A lysine on a helix of PurS, a subunit of phosphoribosylformylglycinamidine synthase from an unclassified Candidatus Omnitrophota organism, places a positive charge beside an exposed strand. An antibody Fv is designed against this site. All structures and binding outcomes here are computed, not measured.

Target: MRAHVYVTLKPGLLDAQGKTIKSALESLGFKGVKEVRVGKYLELDLNHGGTKAAKRDVARMCQKLLANPVVETYQIAIDQR

Starting design: VH: QVQLVQSGAEVKKPGSSVKVSCKASGGTLSNKAISWVRQAPGQGLEWMGWIVTLLRLTNYAQKFQGRVIITADESSNTAYMELNSLKSEDTAVYYCAKGYSDDDDDENVVEFTALDIWGQGTMVTVSS VL: DIVLTQTPLSLPVSLGDQASISCRSSQSLESSRSYATLHWYLQKPGQSPKLLIYKVSDRASGVPDRFSGSGSGTDFTLKISRVEAEDLGVYFCSQFSLKEAVTFGAGTKLELK

The predicted pose of the binder on its target:
Amino acid sequence: MRAHVYVTLKPGLLDAQGKTIKSALESLGFKGVKEVRVGKYLELDLNHGGTKAAKRDVARMCQKLLANPVVETYQIAIDQR
Amino acid sequence: QVQLVQSGAEVKKPGSSVKVSCKASGGTLSNKAISWVRQAPGQGLEWMGWIVTLLRLTNYAQKFQGRVIITADESSNTAYMELNSLKSEDTAVYYCAKGYSDDDDDENVVEFTALDIWGQGTMVTVSS
Amino acid sequence: DIVLTQTPLSLPVSLGDQASISCRSSQSLESSRSYATLHWYLQKPGQSPKLLIYKVSDRASGVPDRFSGSGSGTDFTLKISRVEAEDLGVYFCSQFSLKEAVTFGAGTKLELK
């Protein structure tokens, strides 16, 4: 099983890194940038056999380590074999 | 059980556009991969693209890149496929199909496995 | 794109016969890069396709055990142990993953002699 984990700031929270990047892009001459949001992407290769159990384990990994639950959200895409 | 109900048959002129709807009942589409697949008369199945609203992600077959727009409206639980610049060879039945998911799906999880539920199909005829 | 080649394109049978349909992929589906896997669909005359077998060998809900799927790498097979009238139609193999364009085989028409 492979899990694709997308971690971003919760909607409505200020993305200070994204604002800094947007300002830098404008200084380099790139006009029309409305917003920059920064996040994490992780690929996990798992040997877990059970589909429901494997999905719950990845969600728990996100809740315990891969995302900060106070300020971040996560989404998981799963490719199964 | 999820069901997919598509909009009715359409007759179009060459050069026009068509927008087909696919409404789900019995479950949400937001954490599902929703594919659009067409079948010309007497022909095989041809994948056009998919959307996953949870990921804000679309993927189009290269053949349709620039002509197809796949969208979804979460409030109405409906996916849409718009095909532009229609030609006679676009005459086909257009299907929406839902990616497989377990009964206990986490709303933050989408699976890329098989297309387990298909809509009834929408015939689009492009008259010459 | 992963090309799926089905053989035969037409399979005439008598009811009660064993049937076997082959699907070959242009590249190994066991590659860690793609994580793609093979599925089978049946389209009966005048109907939408229905999922028959997923992940090579897993039967979809309500699919009789006379249907079996097998294979690995590039070579995959669908078998029907005893063909019934309700099994007639067109069989398609397919692959699906996040990173690959979805592809279908050309189809195999299972029909009466």

Numbering runs sequentially along each chain, and residues without a VH or VL label are the target's. Initially, VH Asp102, VH Asp105 and VH Glu111 form salt bridges with that lysine, Lys55, while the CDR-H3 backbone pairs with Ile76 and Ile78. VL covers both ends of the target chain. Each trial alters the best design so far, called the parent.

Problem: What happens with VL Y35N and VL L98P?

Solution: Predicted binding is far weaker. In the parent, VL Tyr35 rests against Met1, Arg2, Asp79 and Arg81, while VL Leu98 touches His4 and makes a backbone hydrogen bond to Asp79. The variant cannot be placed reliably, but proline, rigid and lacking an amide hydrogen, may disrupt that bond.

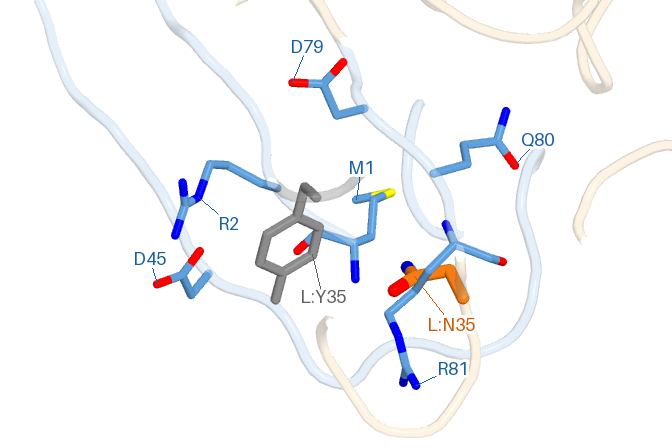
VL Y35N is shown near Met1, Arg2, Asp79 and Arg81, with the old side chain gray, the new one orange and target residues blue. Here and below, any dashes link polar atoms that lie close in one sampled model; the text counts only contacts that most of the models share.

Problem: How do VH L54F, VH V109L and VL L98E fare?

Solution: Predicted affinity falls steeply, and the new contacts are uncertain. VH Leu54 lies against Gln75, and VH Val109 fits among Lys55, Ile76 and Ile78. Larger side chains might crowd these spots, and VL Glu98 might repel Asp79.

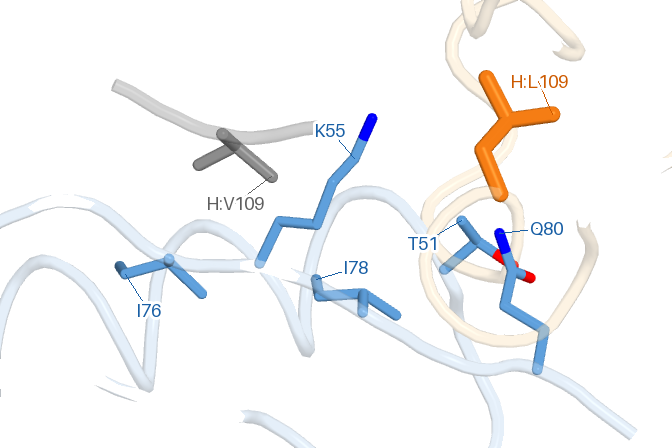
VH V109L is shown with Lys55, Ile76 and Ile78.

Problem: What follows from VH L54N, VH D102G and VL K55N?

Solution: This is a far poorer predicted binder, with no dependable placement. Glycine cannot supply the salt bridge from VH Asp102 to target Lys55. The asparagines may also sacrifice the packing of VH Leu54 against Gln75 and VL Lys55 against Gln80 and Arg81.

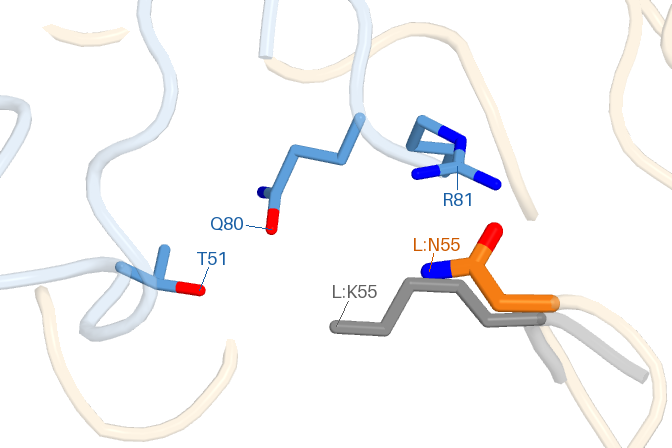
VL K55N appears beside Thr51, Gln80 and Arg81.

Problem: What about VH L55D with VH D102Q?

Solution: The pair is computed to be strongly unfavorable. It puts a charge where VH Leu55 meets the aromatic Tyr6 and removes one that pairs with Lys55. Either could be costly, though the variant's geometry is unclear.

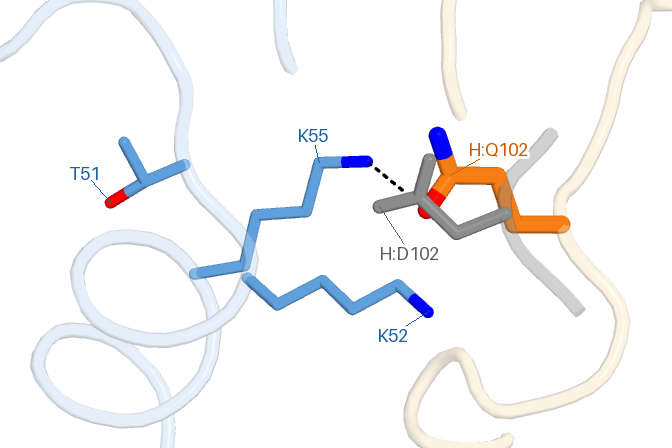
VH D102Q is drawn with Thr51, Lys52 and Lys55.

Problem: What do VL S31D and VL T37S do?

Solution: Predicted affinity rises, and both changes enter the parent. VL Ser31 has no steady contact, whereas VL Asp31 grazes Arg81, perhaps adding charge attraction. VL Ser37 trades threonine's packing against Arg81 for light contact with Gln80 and Arg81. VL Tyr35 gains a hydrogen bond to the Arg2 backbone, while VH Val109 leaves Ile78. Neither change can be credited alone.

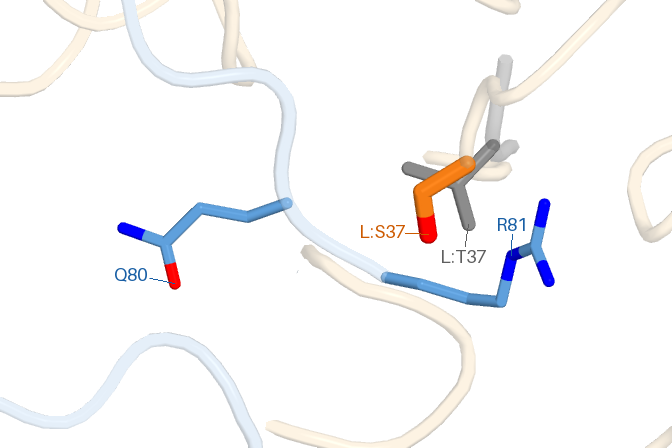
VL T37S is shown beside Gln80 and Arg81.

Problem: How does the design respond to VL S97W, VL L98Y and VL K99M?

Solution: Predicted binding is much weaker, and the arrangement is unresolved. VL Ser97 only brushes Asp79, and VL Leu98 sits against His4. Two adjacent aromatics may be too bulky here, while methionine removes a positive charge near acidic target residues.

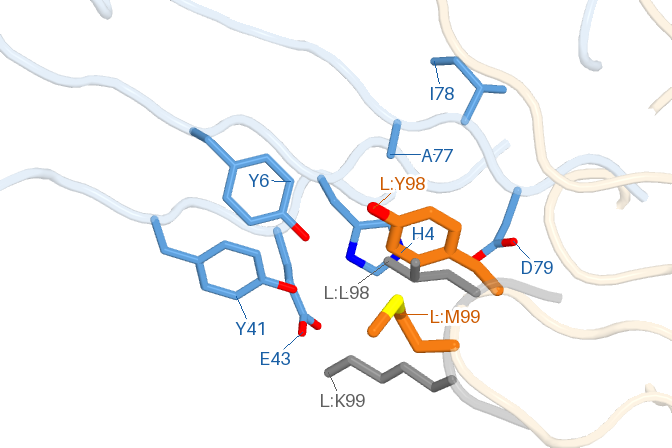
VL L98Y and VL K99M appear with His4, Glu43 and Asp79.

Problem: What is the effect of VH D104Q with VH F112I?

Solution: Predicted affinity is lower. VH Asp104 forms a salt bridge with Lys52, which glutamine cannot match. VH Phe112 covers Ala77 and pairs its backbone with Ile78, and branched isoleucine may fit less well, although no trustworthy structure shows this.

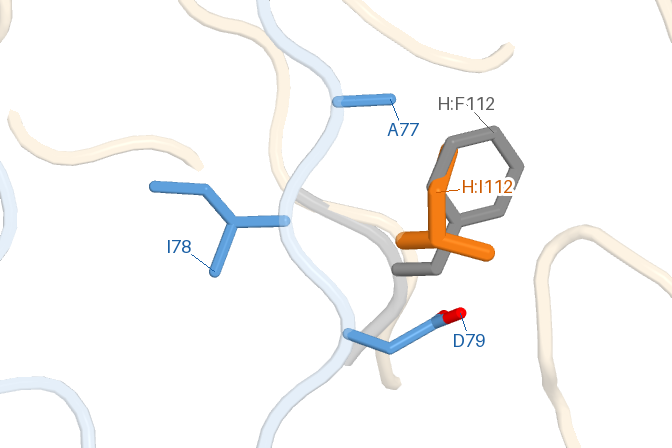
VH F112I is drawn with Ala77, Ile78 and Asp79.

Problem: What if VL Y35N accompanies VL L98M?

Solution: Predicted affinity is essentially unchanged, so the parent stays. VL Asn35 only skims Met1, His48 and Gln80, giving up tyrosine's packing and hydrogen bonds. VL Met98 keeps leucine's contacts and adds packing against Asp79, so gains may offset losses. This points toward proline as the difficulty in the first trial, though the parents differ.

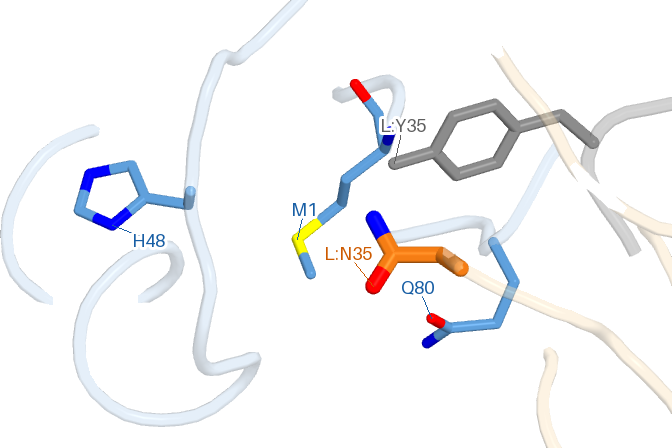
VL Y35N appears near Met1, His48 and Gln80.

Problem: How do VL R33N and VL V102T fare?

Solution: The variant is a poorer predicted binder. Unlike the parent's arginine, VL Asn33 engages the target, touching Asn47 and hydrogen bonding to the His48 backbone. However, VL Tyr35 loses its bonds to the Met1 and Arg2 backbones. Neither VL Val102 nor VL Thr102 makes steady contact, so any effect there is probably indirect.

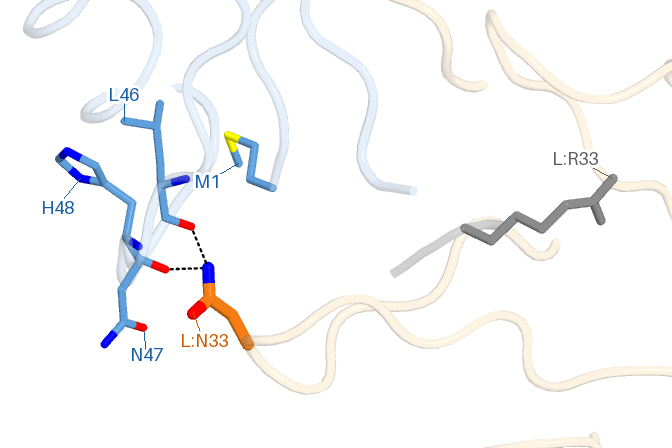
VL R33N is shown with Leu46, Asn47 and His48.

Problem: What happens when VL R33N joins VL L98M?

Solution: Predicted binding is stronger, and this becomes the parent. VL Asn33 again touches Asn47 but now hydrogen bonds to the Leu46 backbone, a role suited to a short amide. Flexible VL Met98 lies against both His4 and Asp79 and retains its backbone bond. VH Asn108 gains contact with Tyr74, although some hydrogen bonds disappear elsewhere. Each change has fared differently with another partner, so the combination seems to matter.

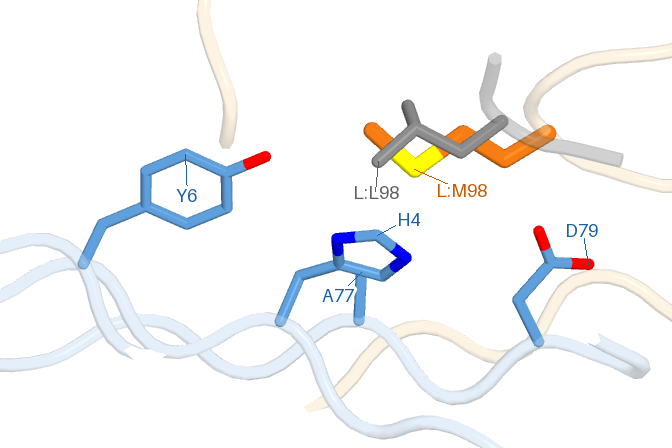
VL L98M is drawn with His4, Tyr6, Ala77 and Asp79.

Problem: What comes of VL Y35S, VL S37V and VL M98F?

Solution: Predicted affinity falls sharply, leaving no reliable binding geometry. In the parent, VL Tyr35 now meets Gly49 and VL Ser37 meets Gln80. Both contacts could suffer, and a rigid ring may fit between His4 and Asp79 less readily than VL Met98.

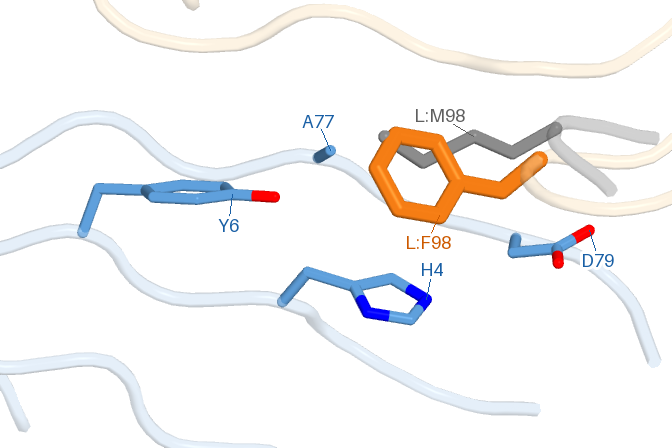
VL M98F appears with His4, Tyr6, Ala77 and Asp79.

Problem: What about VH N108F with VH E111R?

Solution: These changes are computed to be highly unfavorable. VH Glu111 hydrogen bonds to Thr51 and pairs with Lys55, so arginine probably turns attraction into repulsion. A bulky ring replacing VH Asn108 could also disturb backbone pairing with Ile76, but the variant's position is uncertain.

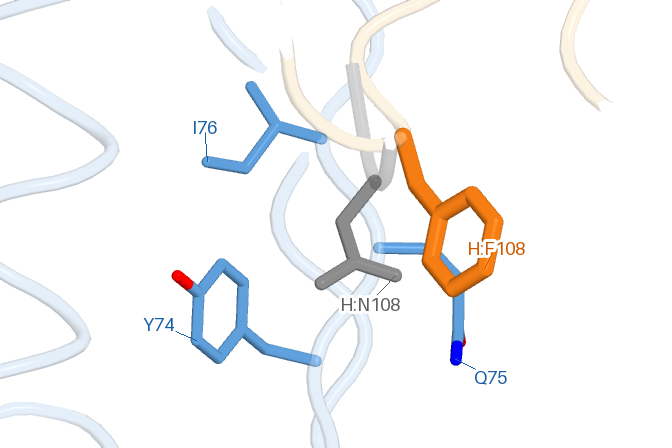
VH N108F is shown beside Tyr74, Gln75 and Ile76.

Problem: What do VH F112Y and VL K99R do?

Solution: They give a far poorer predicted binder that cannot be positioned with confidence. VH Phe112 lies against Ala77 and Asp79, where an added hydroxyl may lack room. VL Lys99 merely grazes Asp79, so its contacts reveal little about arginine's share.

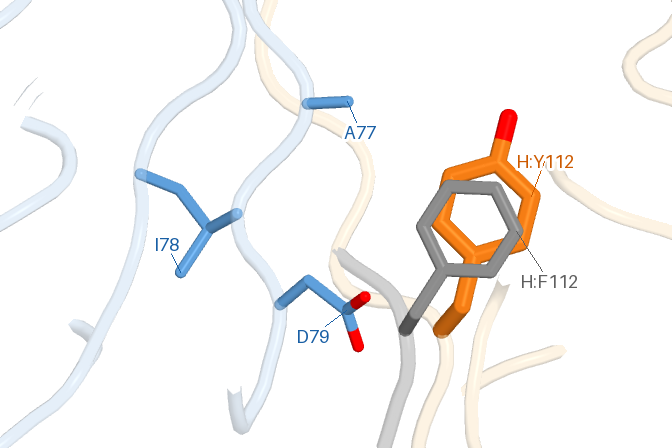
VH F112Y is drawn with Ala77, Ile78 and Asp79.

Problem: How does the design respond to VH T53L, VH E107P and VL S34G?

Solution: Predicted affinity is higher, and all three changes are carried forward. None of these positions steadily touches the target before or after, so direct contacts do not explain the gain. Proline may stiffen a loop and glycine may ease a turn. Elsewhere, VH Asp103 takes over the Lys52 salt bridge from VH Asp104, which gains a backbone hydrogen bond to Lys55.

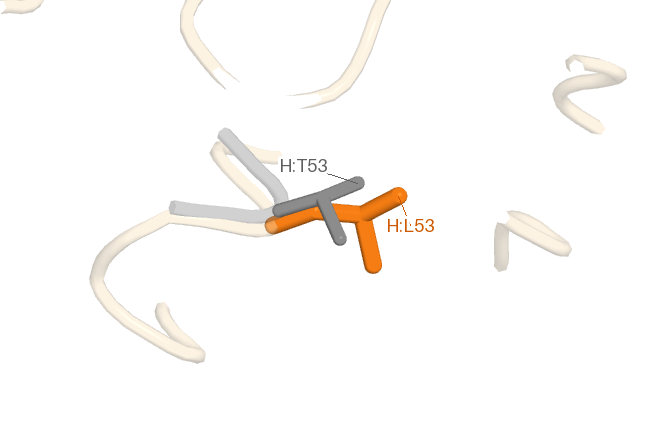
VH T53L is shown with no target residue close enough to draw.

Problem: What follows from VH L57K and VL D31G?

Solution: Predicted binding is weaker. VH Lys57 meets Tyr6 more fully than leucine does, but VL Gly31 gives up aspartate's hydrogen bond to the Met1 backbone and its close contact with Met1 and Arg81. Bonds from VH Thr113 to Gln80 and VL Ser32 to Asp45 also vanish, and these losses plausibly outweigh new bonds nearby.

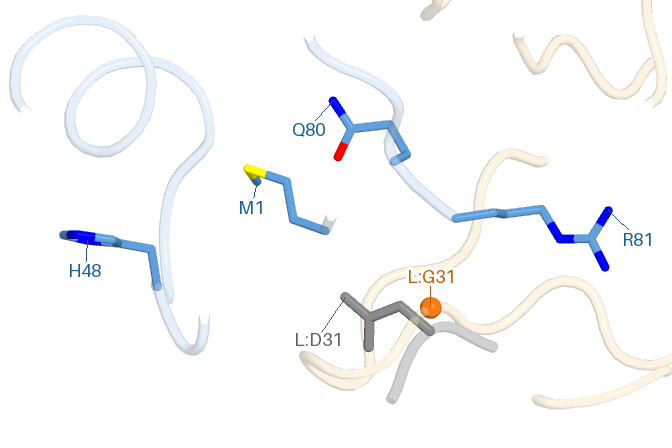
VL D31G appears with Met1, His48, Gln80 and Arg81.

Problem: What is the effect of VH L54Q, VL Q95E and VL S97Y?

Solution: Predicted affinity is far lower, and the new interface is undetermined. VL Gln95 and VL Ser97 both hydrogen bond to Arg81 in the parent. Glutamate could suit that arginine, but tyrosine may crowd it, and replacing VH Leu54 may loosen packing against Gln75.

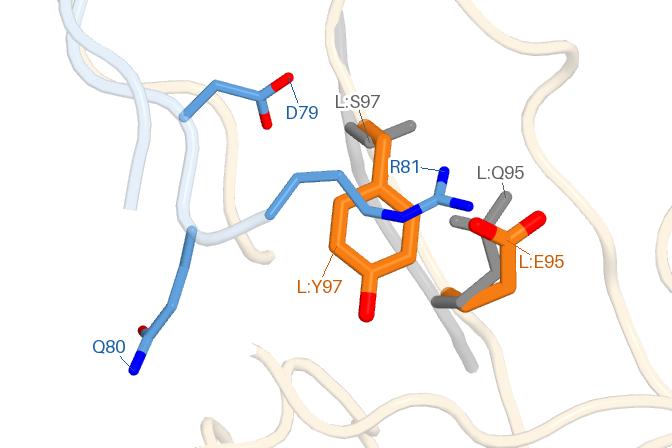
VL S97Y and VL Q95E are drawn with Asp79, Gln80 and Arg81.

The best design carries VH T53L and E107P with VL S31D, R33N, S34G, T37S and L98M. It is a far better predicted binder than the start, and its interface is modelled with moderate confidence.

Final design: VH: QVQLVQSGAEVKKPGSSVKVSCKASGGTLSNKAISWVRQAPGQGLEWMGWIVLLLRLTNYAQKFQGRVIITADESSNTAYMELNSLKSEDTAVYYCAKGYSDDDDDPNVVEFTALDIWGQGTMVTVSS VL: DIVLTQTPLSLPVSLGDQASISCRSSQSLEDSNGYASLHWYLQKPGQSPKLLIYKVSDRASGVPDRFSGSGSGTDFTLKISRVEAEDLGVYFCSQFSMKEAVTFGAGTKLELK

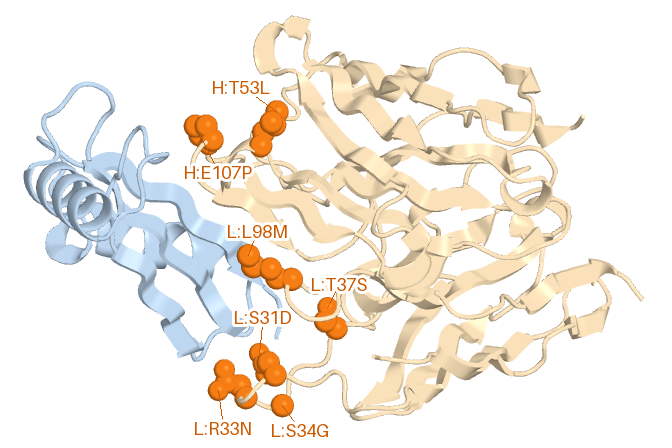
The whole final complex shows the target in pale blue, the binder in pale orange and side chains that differ from the start as orange spheres.

The predictions favor a binder that pairs with the Ile76 to Ile78 strand through the backbones of VH Asn108, VH Val110 and VH Phe112. Acidic side chains, notably VH Asp102, VH Asp103 and VH Glu111, meet Lys52 and Lys55, while nonpolar VH Leu54 and VH Leu55 cover Gln75 and Tyr6. Compact polar residues suit CDR-L1, with VL Asp31 at Met1 and Arg81, VL Asn33 at Leu46 and Asn47, and VL Ser37 at Gln80. Flexible VL Met98 spans His4 and Asp79, and VL Gln95 and VL Ser97 offer hydrogen bonds to Arg81.

Because the changes come in groups, single-position lessons remain inferences. Still, the predictions disfavor removing or reversing the negative charges facing the lysines, making those two leucines polar, replacing VH Phe112, enlarging residues along the paired strand, and putting proline or bulky aromatics into CDR-L3 beside Asp79.